Changing a minibinder against a Mycobacteriales nitroreductase

The target is a nitroreductase from Mycobacteriales, or possibly one domain of it: MSNPLPPIARRLAQQRWVMRTAPVVIPVERAVRRWTDGRMGVLDVVGLPSIEVTVPGRKTGIPRTTSLLYVPRGENFLVLGSNWGSPKHPVWSANLRAADTATVRHKGAQFTVGVTELTGVDRKPAWDLAVEFWPGYEMEYELSGGRQFRMFELRRV

The starting design is a 65-residue minibinder: MTKEELRARKTALADAINALLDKADANGGEMSPADQPETIKLLLQLIGTILELRRDFGEKDENAQ

A model of the two together, with the target as the first chain:
């Protein structure tokens, strides 16, 4: 019994109007939260791969939890700081950049991951994999003004 | 609605959204302003239908990979 939403979401994410307008994201997220009594977000219902990543705030040390789409890379989680095509890096990426490890919750299991920021020659293979998985990243890159998204590989330890 | 009616609605809604996306592809890749609110409406109806099937009839959501 296949869910038709993942392929539709991949196609919608390639539409500029989807990335540029809060009118799409806000109503869908609000409806999903209402229908699931706050237990689920859009990523959960659509069936896209997601993780919750907890890492200390870079300045405060207070744990910060963020729900992220991930790109499967073998047994690892590849996450990209596309920030909806904004010219600014997402705050969570600064926190993650400062961390050696983070806590991940995935499919009800919680575990520690090692955090590796992909730099230099390691970037292109990861970028190519990410765009194959989620073509909307190329459109977000263009909308961001060519910002080099921070990319992290999270390895379960 | 019955389980079979909800399944038929799920398929019809997915097909309608894909048709609007196919239309956009055929017309330069961007969805027309007139089709944008219709796509949102259909998407909300599709999500609601999927959630109703899960809640009322126990249908599992199998991840596409």
């Amino acid at each position: 019994m296949s869910n038709p939403l993942p392929p539709i979401a991949r196609r919608l994410a390639q539409q500029r109007w989807v990335m540029r307008t809060a009118p799409v994201v806000i109503p869908v997220e609000r409806a999903v939260r209402r229908w699931t009594d706050g237990r689920m977000g859009v990523l959960d219902v659509v069936g896209l791969p997601s993780i919750e990543v907890t890492v200390p705030g870079r300045k405060t040390g207070i744990p910060r939890t963020t729900s992220l789409l991930y790109v499967p890379r073998g047994e690892n989680f590849l996450v990209l700081g596309s920030n909806w095509g904004s010219p600014k890096h997402p705050v969570w990426s600064a926190n993650l950049r400062a961390a050696d490890t983070a806590t991940v919750r995935h499919k009800g299991a919680q575990f520690t991951v090692g955090v590796t920021e992909l730099t230099g020659v390691d970037r292109k293979p990861a970028w190519d994999l990410a765009v194959e998985f989620w073509p909307g990243y190329e459109m977000e890159y263009e909308l961001s003004g060519g910002r080099q998204f921070r990319m992290f590989e999270l390895r379960r330890v | 609605m019955t389980k079979e009616e909800l399944r038929a609605r799920k398929t019809a809604l997915a097909d309608a959204i894909n048709a609007l996306l196919d239309k956009a592809d055929a017309n330069g890749g961007e969805m027309s302003p007139a089709d944008q609110p219709e796509t949102i409406k259909l998407l909300l109806q599709l999500i609601g239908t999927i959630l109703e099937l899960r809640r009322d009839f126990g249908e599992k959501d199998e991840n596409a990979q």

The site includes the target's N-terminal stretch, with nonpolar P4, L5, I8 and W17 and charged R11, and a further patch around W35, T36 and V45. The binder meets it with two helices, the loop between them and its C-terminal tail. All structures and binding outcomes here come from computation, not measurement. Each trial alters the running best, initially the starting design, and is compared with it.

Trial 1 makes the changes K10R and E62D. In the binder's first helix, K10 rests against target P4, while E62 in the tail grazes target M1. The pair is predicted to be neutral and is set aside. R10 still meets P4, and D62 has no lasting partner. Both changes preserve charge, which may be why little happens.

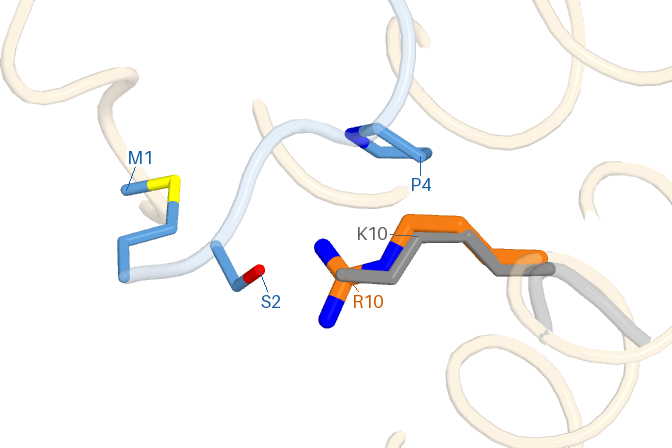
K10R beside target M1, S2 and P4, with the old side chain gray, the new one orange and the target's residues blue. In every panel, a dashed line is a polar contact in that particular model; the text counts only contacts that most of the models share.

Trial 2 combines E30F and E59V. Binder E30, in the connecting loop, lies against target R16 and hydrogen bonds to its backbone, and E59 brushes target M1. Predicted binding stays about the same, so neither is kept. Neither new residue holds on to the target, suggesting that the old contacts contribute little.

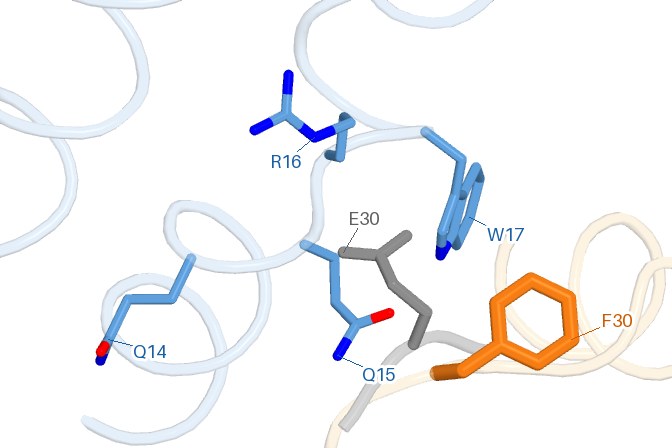
E30F with target Q14, Q15, R16 and W17.

Trial 3 tries T39L and N63Q. T39, in the binder's second helix, touches target W17, and N63 just reaches target G47 and K107. This design is predicted to bind about as well, and the running best stands. L39 contacts target L12 as well as W17, while Q63 skims target S2. An extra nonpolar contact does not guarantee a gain.

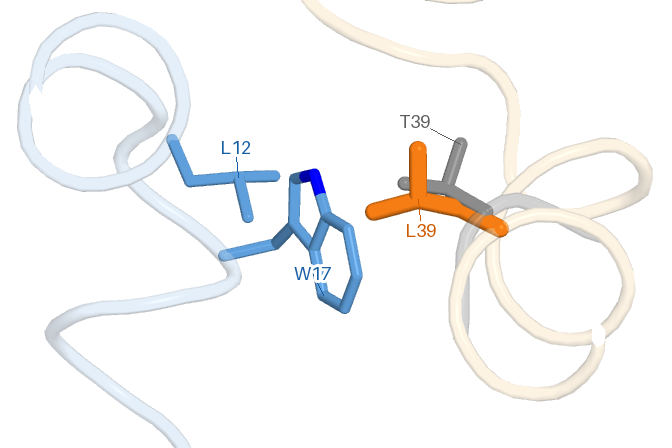
T39L with target L12 and W17.

Trial 4 introduces L21F and Q36M. Binder L21, in the first helix, leans on target R11, and Q36, in the second, on target W17. The changes are predicted to diminish binding and are dropped. The binder can no longer be placed reliably, so there are no new contacts to read. A rigid ring may crowd the space beside R11, but either change could be responsible.

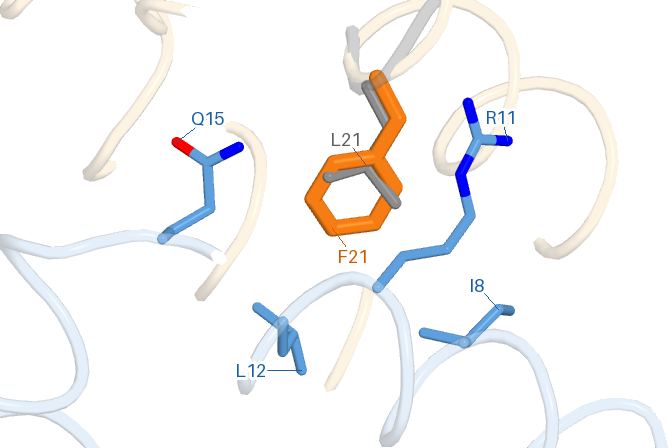
L21F with target I8, R11, L12 and Q15.

Trial 5 pairs I17K with L46Q. From the first helix, I17 contacts target I8, and from the second, L46 covers target P4 and L5. The variant is predicted to bind far worse and is discarded. Its position on the target is uncertain. Charged or polar groups are costly to bury against nonpolar side chains, a likely explanation here, though the effects of the two changes cannot be separated.

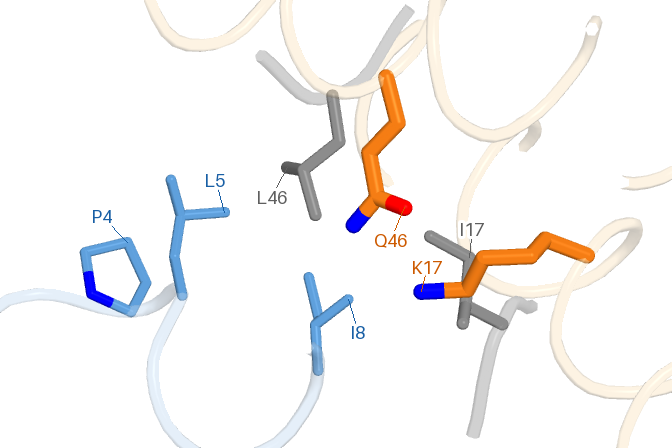
L46Q and I17K with target P4, L5 and I8.

Trial 6 makes D25Q and E30Y. D25, in the first helix, forms a salt bridge with target R11, and E30 bonds to the backbone of target R16. The predicted effect is neutral, and neither is retained. Q25 only grazes R11 and Y30 only grazes target Q15, while binder L43 gains contact with target L12. The salt bridge may be dispensable because binder D22 also pairs with R11.

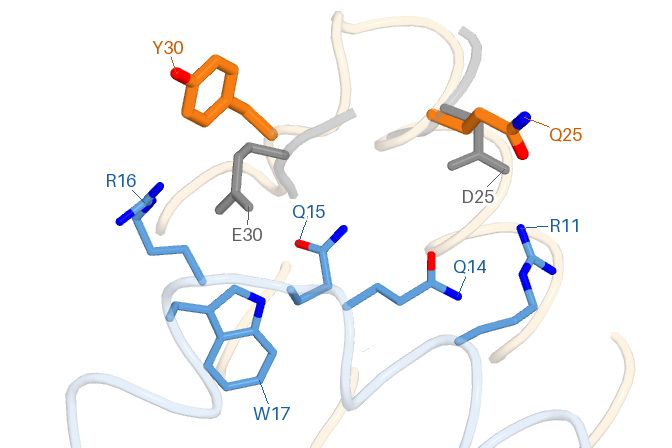
E30Y and D25Q with target R11, Q14, Q15, R16 and W17.

Trial 7 tests L51K alone. In the second helix, L51 sits against target W35, T36 and V45. The change is predicted to be deleterious and is rejected. K51 finds no stable partner, and binder I40 and L44 lose their contacts with target V24 and V28. A charge probably suits this largely nonpolar patch poorly, with effects that spread along the helix.

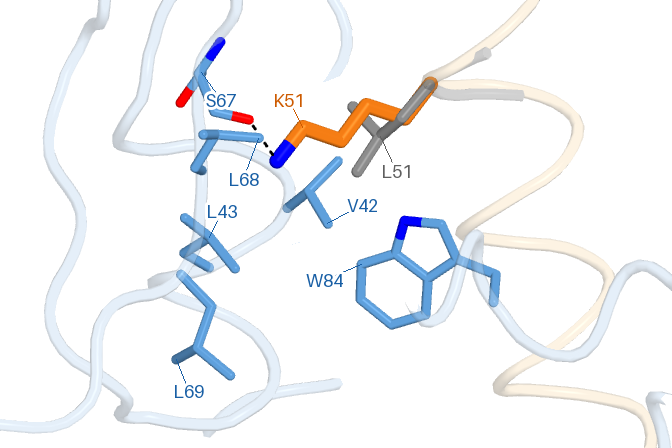
L51K, with the old binder laid onto the new pose, near target V42, L43, S67, L68, L69 and W84.

Trial 8 takes E62D by itself, at the tail residue that brushes target M1. No clear change in binding is predicted, so E62 stays. The shorter aspartate lies against target S2, apparently too modest a contact to matter.

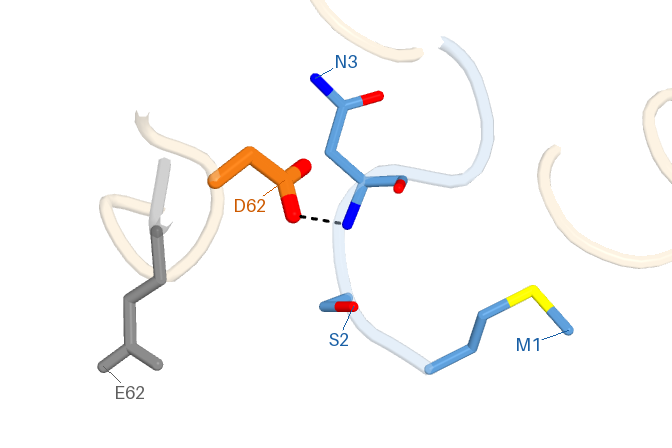
E62D with target M1, S2 and N3.

Trial 9 makes N18F in the first helix, where N18 hydrogen bonds to target R11. This is predicted to boost binding, and the variant becomes the running best. F18 gives up the bond and settles against target P7 and I8. Covering these nonpolar side chains with a ring is probably worth more than a hydrogen bond that water can also supply.

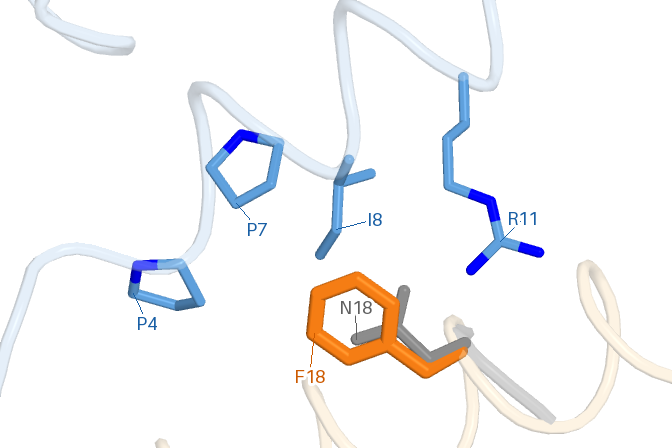
N18F with target P4, P7, I8 and R11.

Trial 10 adds Q36Y and I47Y to the design carrying F18. Both lie in the second helix, with Q36 against target W17 and I47 against target L5 and W35. Together they are predicted to be neutral and are left out. Y36 stays on W17, and Y47 moves to target V32 and V45. Binder T39 and L43 gain contacts while E30, I40 and L44 lose some, so gains and losses may cancel.

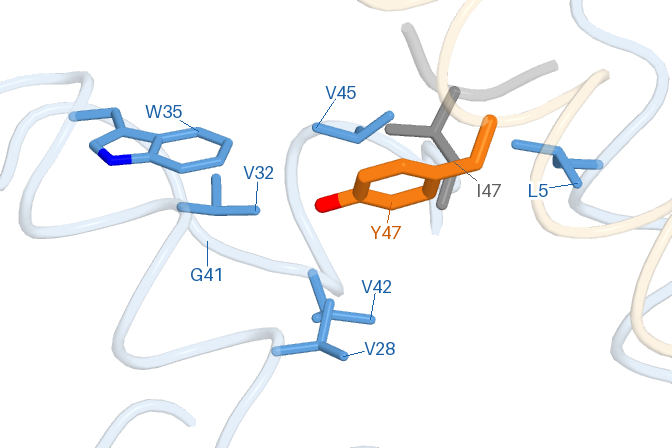
I47Y with target L5, V28, V32, W35, G41, V42 and V45.

Trial 11 combines L44I and I47V in the same helix. L44 touches target V28, and I47 spans target L5 and W35. The design is predicted to bind worse, so the running best is unchanged. I44 makes only glancing contact with W35, and V47 keeps L5 alone, although binder L21 gains a backbone hydrogen bond to target R11. The reshaped and shortened side chains may fill the interface less well, but neither is tested alone.

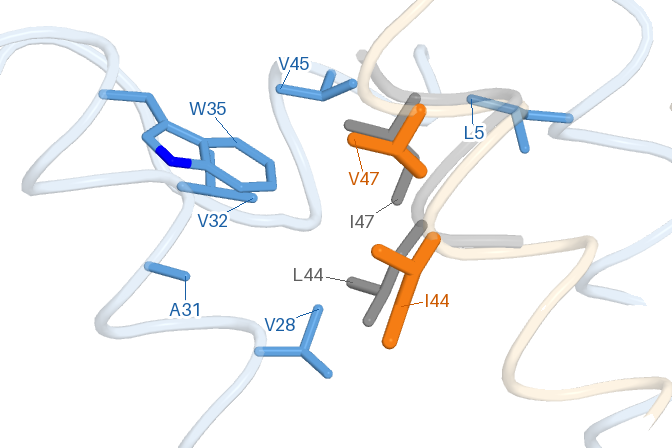
I47V and L44I with target L5, V28, A31, V32, W35 and V45.

Trial 12 returns to E62D, now with F18 present and E62 resting on target S2. It is predicted to make little difference and is not adopted. D62 scarcely reaches S2, and binder D61 loses its hydrogen bond to target N3, which suggests that these polar tail contacts carry little weight.

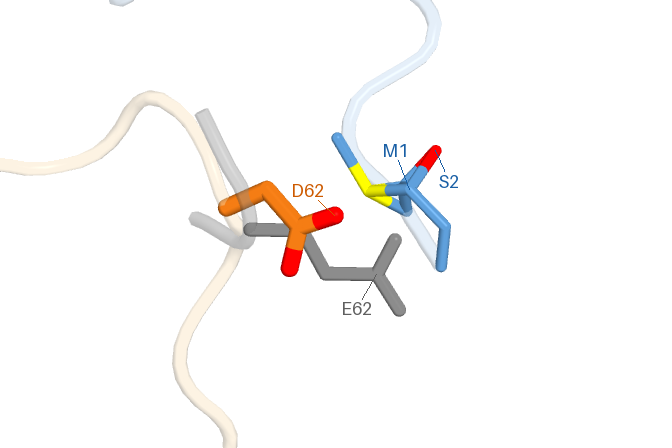
E62D with target M1 and S2.

Trial 13 introduces R7K and E30P. R7, in the first helix, contacts target M1, and E30 lies against target R16, bonding to its backbone. The prediction is neutral, and both are set aside. K7 makes no persistent contact, and P30 just skims target Q15. Binder I40, I47 and I50 also lose contact with target V24, W35 and P4, respectively. The contacts do not explain why these losses are tolerated.

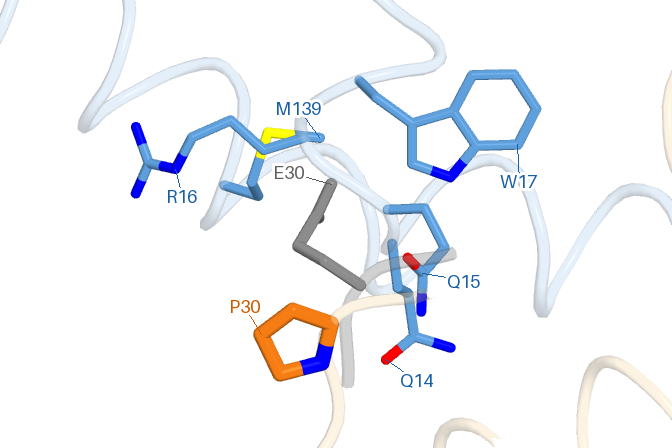
E30P with target Q14, Q15, R16, W17 and M139.

Trial 14 makes L43F and L51N in the second helix. L43 lightly touches target L5, I8, L12 and V28, while L51 meets target W35, T36 and V45. The pair is predicted to diminish binding and is dropped. F43 presses more fully against the same neighbors, and N51 keeps only W35, adding a hydrogen bond to its backbone. Given the L51K result, lost nonpolar bulk at position 51 is the likelier cause, though F43 could contribute.

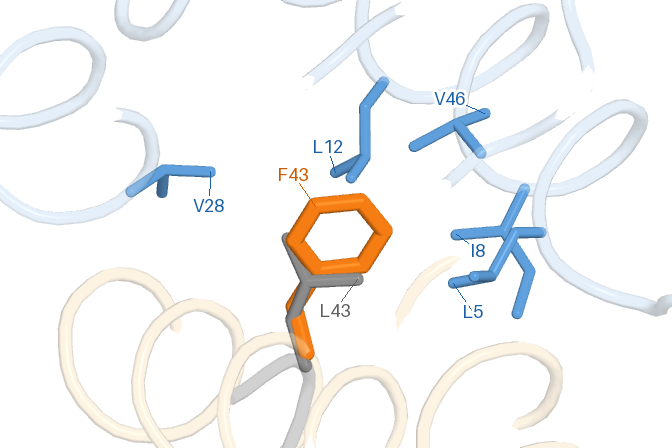
L43F with target L5, I8, L12, V28 and V46.

Trial 15 pairs I50V with L51W. Binder I50 covers target P4 and L5, and its neighbor L51 lies on target W35, T36 and V45. This design is predicted to bind far better, and both changes join F18 in the running best. V50 retains L5 and W51 reaches target M40, while binder I40, L44 and I47 lose contact with target V24, V28 and W35. A large hydrophobic ring plausibly suits this patch where lysine and asparagine do not. Still, the contacts alone do not explain so large a gain, and the credit belongs to the pair.

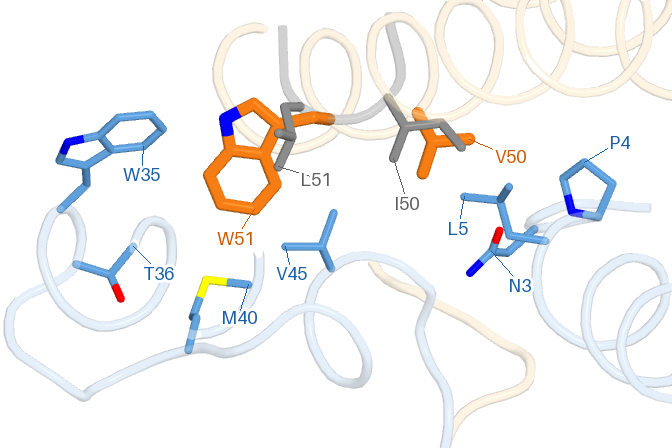
L51W and I50V with target N3, P4, L5, W35, T36, M40 and V45.

Trial 16 alters the tail with D61F and E62D. D61 touches and hydrogen bonds to target N3, and E62 rests on target S2. The combination is predicted to be neutral and is not carried forward. F61 only brushes N3, D62 grazes target M1, and binder W51 gains a hydrogen bond to the backbone of target V45. The new ring seems to find little surface to cover.

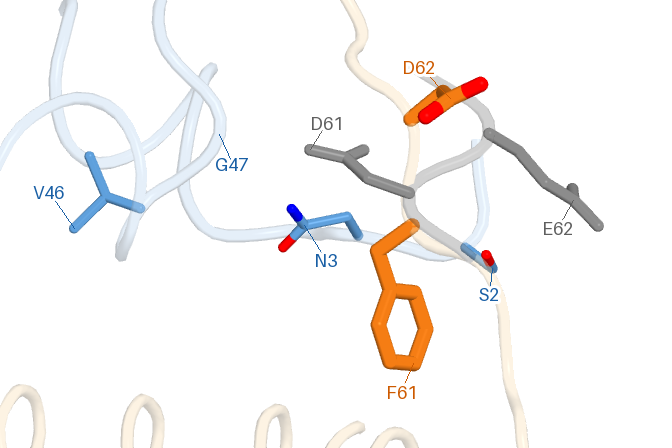
D61F and E62D with target S2, N3, V46 and G47.

Trial 17 combines R54H with D61F. R54, in the second helix, hydrogen bonds to the backbone of target V45, and D61 bonds to target N3. The changes are predicted to be beneficial, and both are kept. H54 only skims target M40, but F61 now lies against target M40, D44 and V45 and makes a backbone hydrogen bond to N3. Binder T39, V50 and W51 gain contacts with target W17, N3 and T36. Replacing the long arginine may make room for the ring, although R54H is never tested alone.

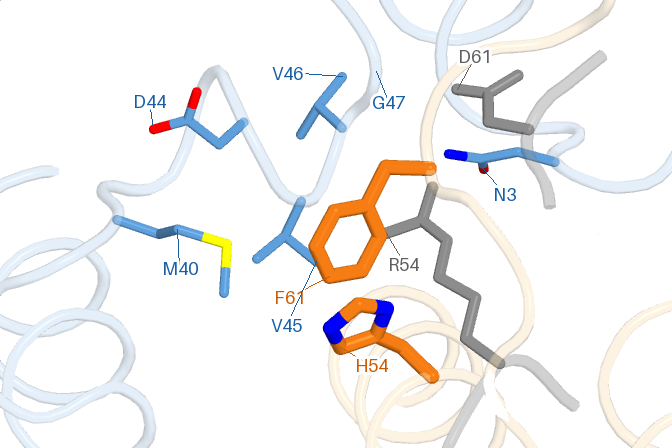
D61F and R54H with target N3, M40, D44, V45, V46 and G47.

The overall best carries N18F, I50V, L51W, R54H and D61F. It is predicted to bind far better than the start, and its interface is modelled with confidence. Its sequence is: MTKEELRARKTALADAIFALLDKADANGGEMSPADQPETIKLLLQLIGTVWELHRDFGEKFENAQ

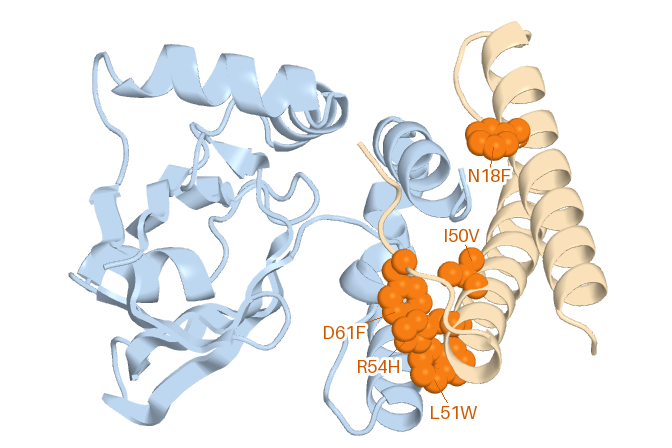
The whole final complex, with the target pale blue, the binder pale orange and side chains that differ from the start as orange spheres.

The predictions favor nonpolar coverage of two target patches. On the first, made of target P4, L5, P7, I8 and L12, the interface is carried by binder A14, I17, F18, L21, L43, L46, I47 and V50. An aromatic ring at position 18 is the one gain traced to a single change, and the others are aliphatic. On the second, around target W35, T36, M40 and V45, the predictions favor large aromatics: binder W51 together with V50, and F61 together with H54.

Around these patches, binder D22 and D25 pair with target R11, the backbone of G29 and M31 bonds to target Q15, and M31, Q36, T39 and I40 surround target W17. The charges at binder positions 25 and 30 appear replaceable, and shortening the acid at 62 offers no predicted gain. The predictions argue against lysine or asparagine at 51, against polar residues at 17 and 46 together, and against the pairs L21F with Q36M and L44I with I47V. Those pairs suggest that a side chain needs a fitting shape as well as nonpolar character.